The binder covered a largely hydrophobic surface of the response regulator Rcp1 from Chloroflexota, formed by two helices, the strands between them and a proline-containing loop, with acidic residues at one end. It was a 70-residue minibinder whose first helix lay along this surface while the second covered the rim. Nothing was tested in the laboratory: all structures and effects on binding were predicted by a model.

Target sequence: MVTGKWRILVVEDDSDGQEVMATLLGHLNIATDIASDASEAEQFLSQSGDAYSAAIIDLALPDKDGWQVLAGILANPQTASLPCIAVTAFHTSKLREDAILAGFKAYFPKPIDGTRFLRELESIL

Starting binder: SLKRRIRYLTLMLLFLAVIRPIVSRHYRASGNKDKKARAILRRIKRMMEELFKELMEAKAELAAEEAANQ

This is the structural model for those sequences.
């Protein structure tokens, strides 16, 4: 096995999203911690924050928890360089701009209309 | 239901599209030498192709079902 055991932190409160992510990462043999809110995410980060290769954070969490997690990661020197990727069901161009300005490295809207998503996927398959 | 299956397949494809660049960045950082990351990238590609086909079939089936109900 090559070097670079790595782990992904997932912050997602939707049970379907948690199940899908756990299934995909498990199938890919990628280590994963799944947090349902900012408190759980912060607990994972305090225990093993330097073990993560990336964080995938849903911005549609209650009480702006996704933004809170990002701010905590960036404020802690041990995790400040962790790449954070935003996902959201409530996409606007303003939200994408705000996410990138806040420090997310990438931003992915959850598709409302599968037809548009399919057209986008064709360009990368 | 067929609509729920379509939602599930769409979500799977979205999350693979999120995971893929994460693994790709890790692979490139290794100088393209991390065999585990390369294997994961090949599996993601295969999974996305299979799920895309399933999604297209499910959407076609839904369209046919809705047309039959008119």
């Amino acid at each position: 096995m090559v070097t670079g055991k790595w782990r992904i932190l997932v912050v997602e409160d939707d049970s379907d999203g948690q199940e899908v992510m756990a299934t995909l990462l498990g199938h890919l043999n990628i280590a994963t911690d799944i947090a349902s809110d900012a408190s759980e995410a912060e607990q994972f980060l305090s225990q093993s924050g330097d073990a993560y290769s990336a964080a995938i954070i849903d911005l549609a969490l209650p009480d702006k928890d996704g933004w809170q997690v990002l701010a905590g990661i960036l404020a802690n020197p041990q995790t400040a360089s962790l790449p954070c990727i935003a996902v959201t069901a409530f996409h606007t161009s303003k939200l994408r701009e705000d996410a990138i300005l806040a420090g997310f490295k990438a931003y992915f809207p959850k598709p409302i209309d599968g037809t548009r998503f399919l057209r986008e996927l064709e360009s990368i398959l | 239901s067929l609509k729920r299956r379509i939602r599930y397949l769409t979500l799977m494809l979205l999350f693979l599209a999120v995971i893929r660049p994460i693994v790709s960045r890790h692979y490139r950082a290794s100088g393209n030498k991390d065999k585990k990351a390369r294997a994961i990238l090949r599996r993601i590609k295969r999974m996305m192709e299979e799920l895309f086909k399933e999604l297209m079939e499910a959407k076609a089936e839904l369209a046919a079902e809705e047309a039959a109900n008119q």

Each step mutated the parent sequence, meaning the best design up to that point, and was judged against it.

When p.Leu11Asn and p.Leu14Thr were introduced, the predicted complex was weaker. Both put small polar side chains on the first helix's binding face. Asn11 still reached target Val20 but no longer Asp16, while Thr14 stayed beside target Lys110 and Pro111 and hydrogen-bonded to the Ile112 backbone. Binder Arg7 lost its salt bridge, and Thr10 and Leu13 lost hydrophobic contacts, which the new bond apparently could not offset. The parent sequence stayed.

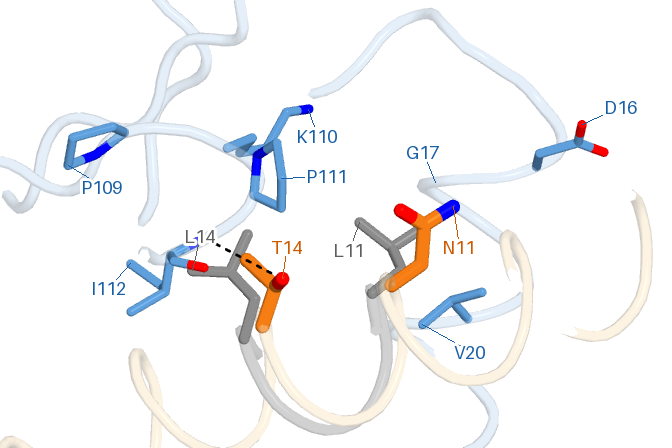
Binder p.Leu11Asn and p.Leu14Thr near target Asp16, Val20, Lys110, Pro111 and Ile112, with old side chains gray, new ones orange and target residues blue. These views use one predicted model apiece and draw its polar contacts as dashes; a bond that most other predictions lack is treated as absent in the text.

For the p.Arg43Asn variant, binding probably persisted about unchanged. Arg43, on the second helix, had hydrogen-bonded to target His27 and rested against Leu28, whereas the shorter asparagine only grazed Leu28. Those bonds seemed to contribute little, and the mutation was not kept.

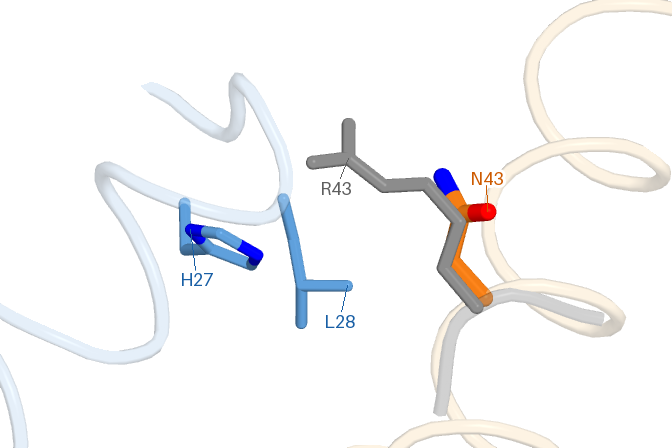
Binder p.Arg43Asn beside target His27 and Leu28.

Binding was evaluated for p.Arg25Phe with p.Lys35Tyr, which severely hurt it in the prediction. Arg25 had only brushed target Pro83, and Lys35, on the second helix, had no consistent partner. With aromatic rings replacing both charges, the binder could not be placed reliably. The earlier contacts did not explain this, and the pair was dropped.

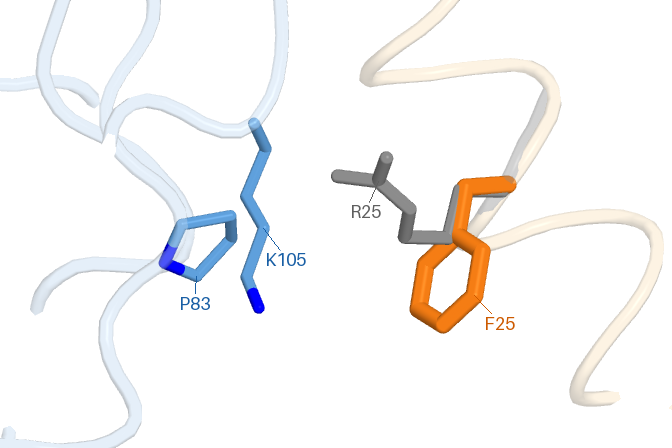
Binder p.Arg25Phe, overlaid on the earlier design's pose, with target Pro83 and Lys105.

Given p.Phe15Tyr and p.Arg25His, the variant was expected to surpass the parent sequence in binding. Phe15 had lain against target Gly17, Val20 and Met21. Tyrosine kept the latter two, reached Val87 and formed hydrogen bonds to Glu12 and Lys110, while His25 made no lasting contact. A hydroxyl meeting charged groups beside a hydrophobic patch was the likelier source of the gain, although it was not isolated. Both mutations were carried forward.

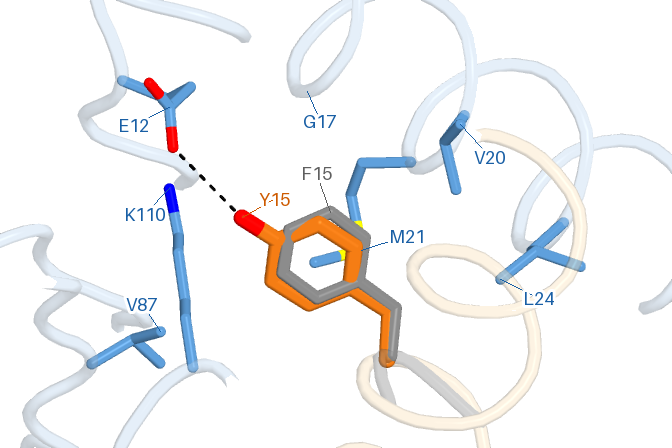
Binder p.Phe15Tyr among target Glu12, Val20, Met21, Val87 and Lys110.

The binder next received p.Arg7Leu and p.Tyr8Phe, and the computed outcome was a decline in binding. Arg7, early in the first helix, had formed salt bridges with target Asp14 and Asp16; leucine found no stable partner. Phe8 retained the tyrosine's contacts with target Glu19 and Val20 and added Asp16. Losing a positive charge at this acidic patch was the more plausible cost, and neither mutation was retained.

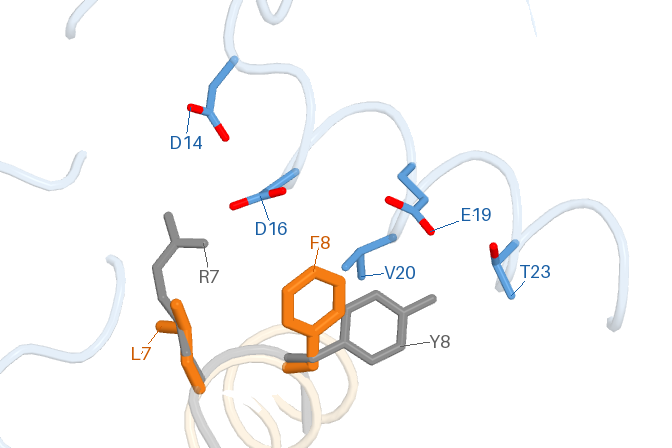
Binder p.Arg7Leu and p.Tyr8Phe near target Asp14, Asp16, Glu19 and Val20.

When p.Val18Met and p.Lys45Met were introduced, the modelled complex was less tight. Val18 had sat against target strand residues Ile56 and Phe108, and methionine extended to Val87 as well. However, binder Tyr15 lost its bond to Glu12, and Ile22 traded Ile8 and Ile56 for Trp6, suggesting that the longer side chain displaced its neighbors. Position 45 remained marginal, near target Leu125. The parent sequence stood.

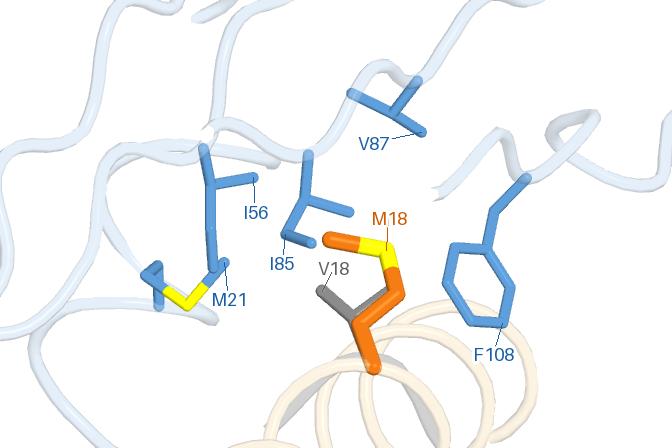
Binder p.Val18Met against target Ile56, Val87 and Phe108.

For the p.Tyr15Asn variant, binding probably deteriorated. Asparagine kept only the contact with target Met21, giving up Val20, Val87 and the hydrogen bonds to Glu12 and Lys110. Polarity alone was apparently insufficient: the ring seemed to fill the space and carry the hydroxyl to its partners. Tyr15 was retained.

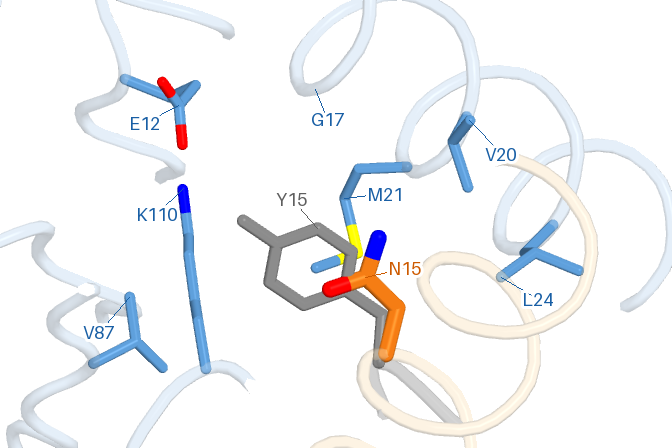
Binder p.Tyr15Asn with target Glu12, Val20, Met21, Val87 and Lys110.

Evaluation of p.Met12Leu with p.Ala37Phe predicted that they hurt binding. Leu12 met target Val20 and Leu24 as methionine had, and Phe37, on the second helix, met Trp6 as alanine had. Binder Ile19 even gained Leu24. The contacts offered no explanation for the decline, and both mutations were discarded.

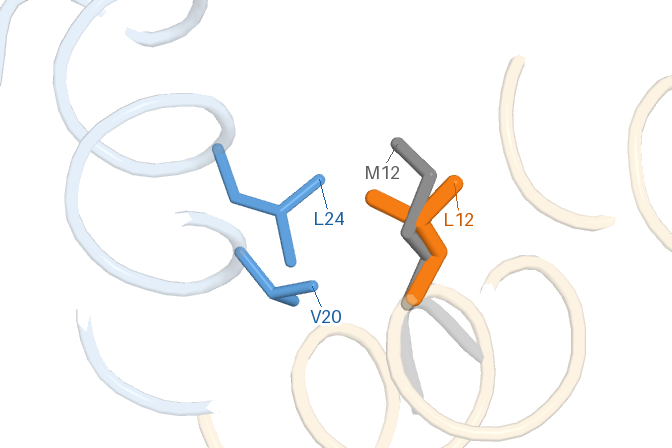
Binder p.Met12Leu beside target Val20 and Leu24.

Given p.Arg4Tyr and p.His26Leu, the variant was expected roughly to equal the parent sequence. Tyr4 could not maintain the arginine's salt bridge to target Asp16, and binder Arg7 lost its bridge to Asp14. At the helix's other end, Leu26 stayed against target Trp6 and exchanged Met1 for Ser53, while binder Ile40 gained Trp6. The effects may have been small or may have cancelled; the parent sequence continued.

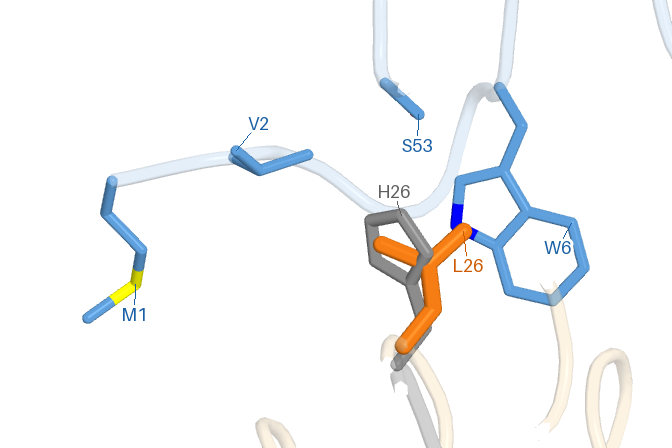
Binder p.His26Leu near target Met1, Trp6 and Ser53.

One mutation, p.Arg43Lys, was then made, with no appreciable change in predicted binding. Lysine reproduced the arginine's hydrogen bond to the target His27 backbone and its contact with Leu28, as might be expected of another long, basic side chain. It was not adopted at this step.

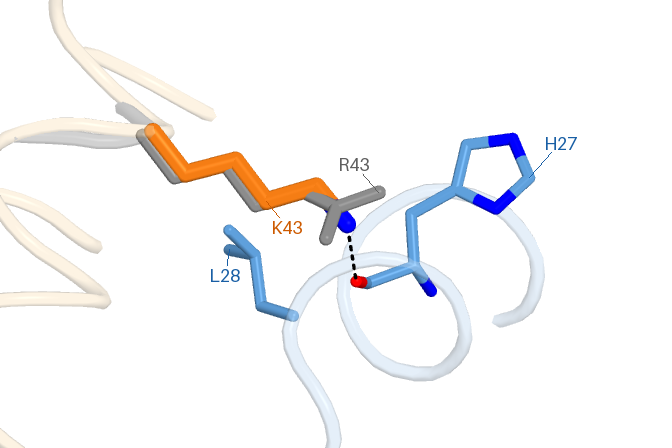
Binder p.Arg43Lys beside target His27 and Leu28.

With p.Tyr8Trp and p.Ile22Ala introduced, the complex was predicted to be weaker. Trp8 met target Glu19 and Val20 just as tyrosine had. Ile22 had nestled among target Ile8, Ala54, Ile56 and Ile85, whereas alanine only skimmed Trp6, Ala54 and Ile85. An underfilled hydrophobic pocket was the likely cause, and the pair was set aside.

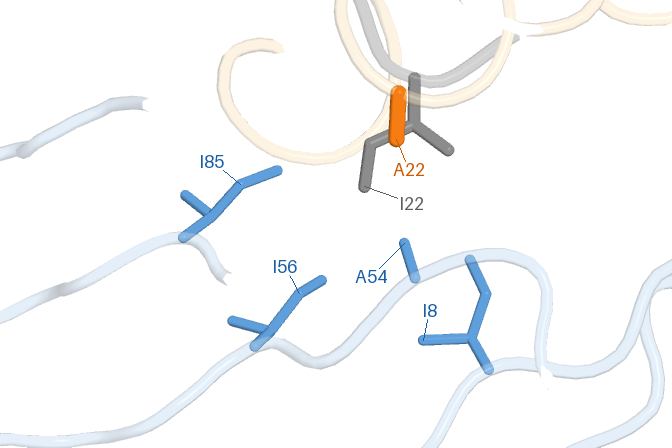
Binder p.Ile22Ala among target Ile8, Ala54, Ile56 and Ile85.

For the p.Ala17Asp variant, binding probably remained about the same. Alanine had made only glancing contact with target Phe108 and Leu121, and aspartate did likewise, also brushing Ile124. This first-helix position was presumably exposed enough to tolerate a charge. The parent sequence was unchanged.

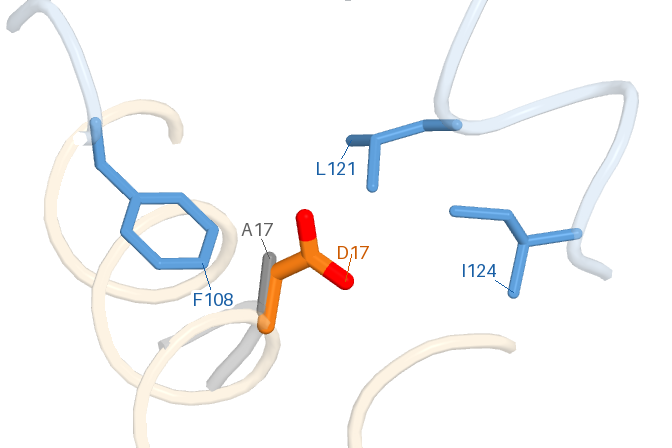
Binder p.Ala17Asp near target Phe108, Leu121 and Ile124.

Binding was evaluated for p.Arg4Ala with p.Arg7Leu, which were predicted to hurt it greatly. Both arginines had paired with target Asp16, and Arg7 also with Asp14; the variant had no dependable bound position. Earlier variants lacking just one arginine had fared less badly, so the acidic patch may have needed at least one basic partner, though accompanying mutations clouded that comparison. Both arginines stayed.

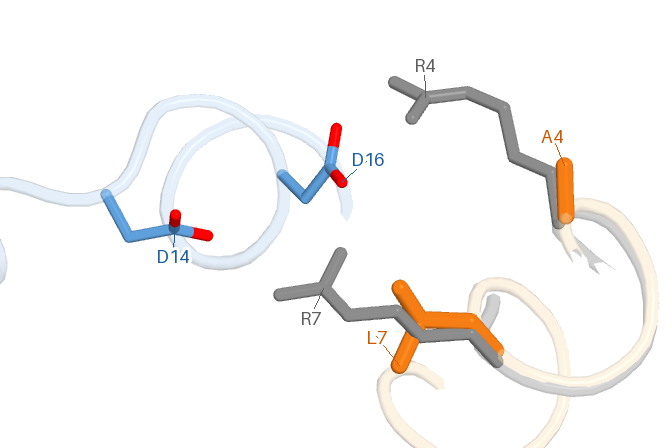
Binder p.Arg4Ala and p.Arg7Leu, overlaid on the earlier design's pose, with target Asp14 and Asp16.

Given p.Leu16Met and p.Val18Met, the variant was expected to fall far short of the parent sequence in binding. Met16 kept the leucine's contact with target Leu24, and Met18 again added Val87. Once more, binder Tyr15 lost Glu12 and Ile22 lost Ile8 and Ile56, while Ile19 gained Leu24 and Met47 gained His27. The repeated losses suggested crowding at position 18 but did not explain the steeper drop. Neither mutation was kept.

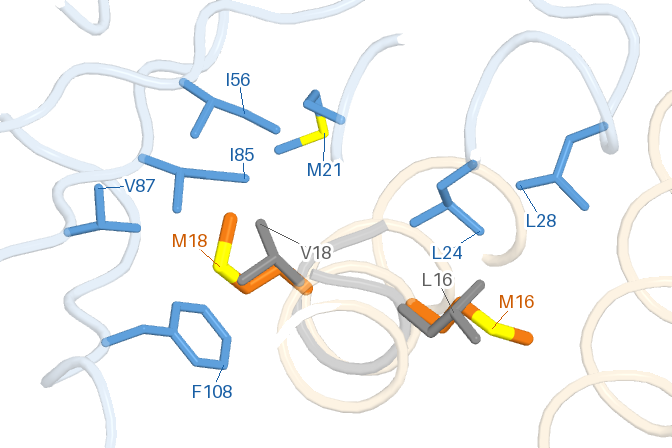
Binder p.Leu16Met and p.Val18Met with target Leu24, Ile56, Val87 and Phe108.

The binder was then given p.Leu14Phe, and the computed outcome was an improvement in binding. Leucine had contacted target Lys110, Pro111 and Phe117. Phenylalanine kept these and extended to Val87, Phe108 and Pro109, although binder Ile22 lost Ile8. The broad ring seemed to fill the hollow beside the loop more completely, and this variant became the parent sequence.

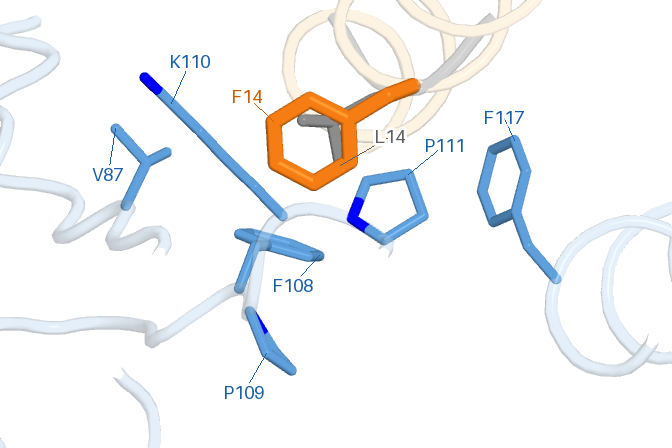
Binder p.Leu14Phe among target Val87, Phe108, Pro109, Lys110, Pro111 and Phe117.

When p.Thr10Ile and p.Phe14Val were introduced, the modelled complex was weaker. Thr10 had rested against target Pro111 and Phe117, which isoleucine only grazed. Val14 kept those same two residues but lost the ring's other partners. Binder Arg4 regained its bridge to Asp16 and Ile22 regained Ile8, while Met48 lost Leu125. The decline was consistent with a need for bulk at position 14, though Ile10 could have contributed. The parent sequence stayed.

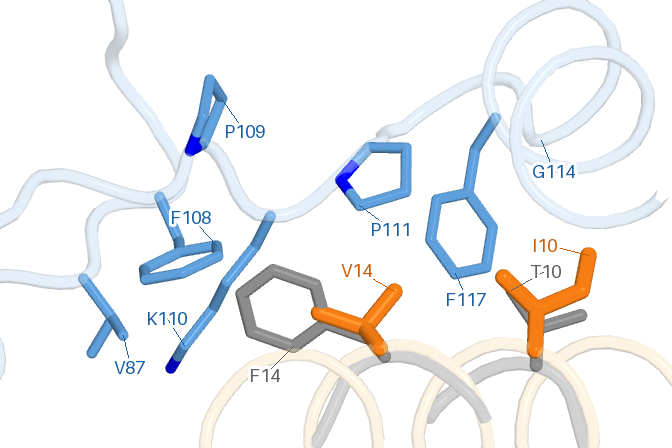
Binder p.Thr10Ile and p.Phe14Val near target Val87, Phe108, Pro111 and Phe117.

For the variant with p.Pro21Asp and p.Arg43Lys, binding probably improved. Asp21 lay against target Phe108, which proline had scarcely reached. Lys43 kept the Leu28 contact and restored the His27 backbone bond that arginine lacked in this parent sequence, and binder Ile19 gained Leu24 and Leu28. Since p.Arg43Lys alone had been neutral earlier, removing a helix-distorting proline may have mattered more, but it was never tested separately. Both mutations were kept.

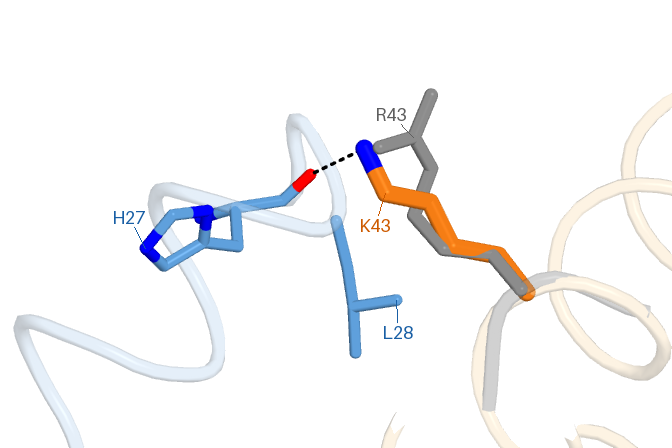
Binder p.Arg43Lys with target His27 and Leu28.

That variant was the best overall, carrying p.Leu14Phe, p.Phe15Tyr, p.Pro21Asp, p.Arg25His and p.Arg43Lys. It was predicted to bind far better than the starting design, with a confidently modelled interface.

Final binder: SLKRRIRYLTLMLFYLAVIRDIVSHHYRASGNKDKKARAILRKIKRMMEELFKELMEAKAELAAEEAANQ

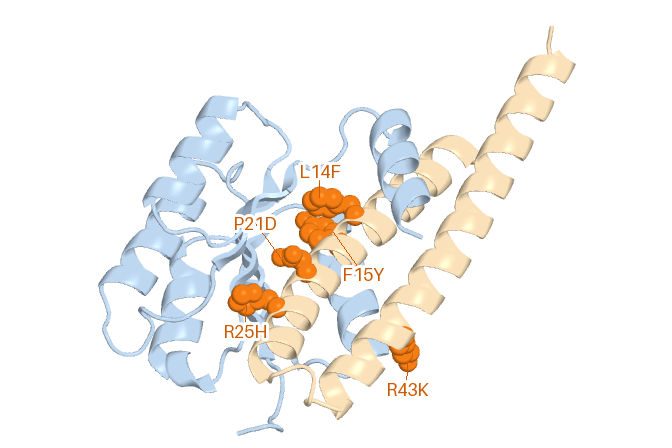
The final complex, with the target pale blue, the binder pale orange and side chains differing from the start shown as orange spheres.

For this target, the predictions favored a first helix with phenylalanine at 14 beside the target's Pro109–Pro111 stretch, and tyrosine at 15 reaching target Glu12 and Lys110. They also favored a compact valine at binder position 18, isoleucine at 22 against the target's strands, and positive charge, particularly Arg7, facing target Asp14 and Asp16. Hydrophobic binder residues at 11, 12, 16 and 19 covered the target's Val20–Leu28 stretch, and Met48 and Phe52 covered its C-terminal helix. Positions 17 and 43 tolerated the substitutions tried, and the best design had no proline at 21. The predictions argued against shrinking residues 14, 15 or 22, placing methionine at 18, making both 25 and 35 aromatic, or removing both Arg4 and Arg7.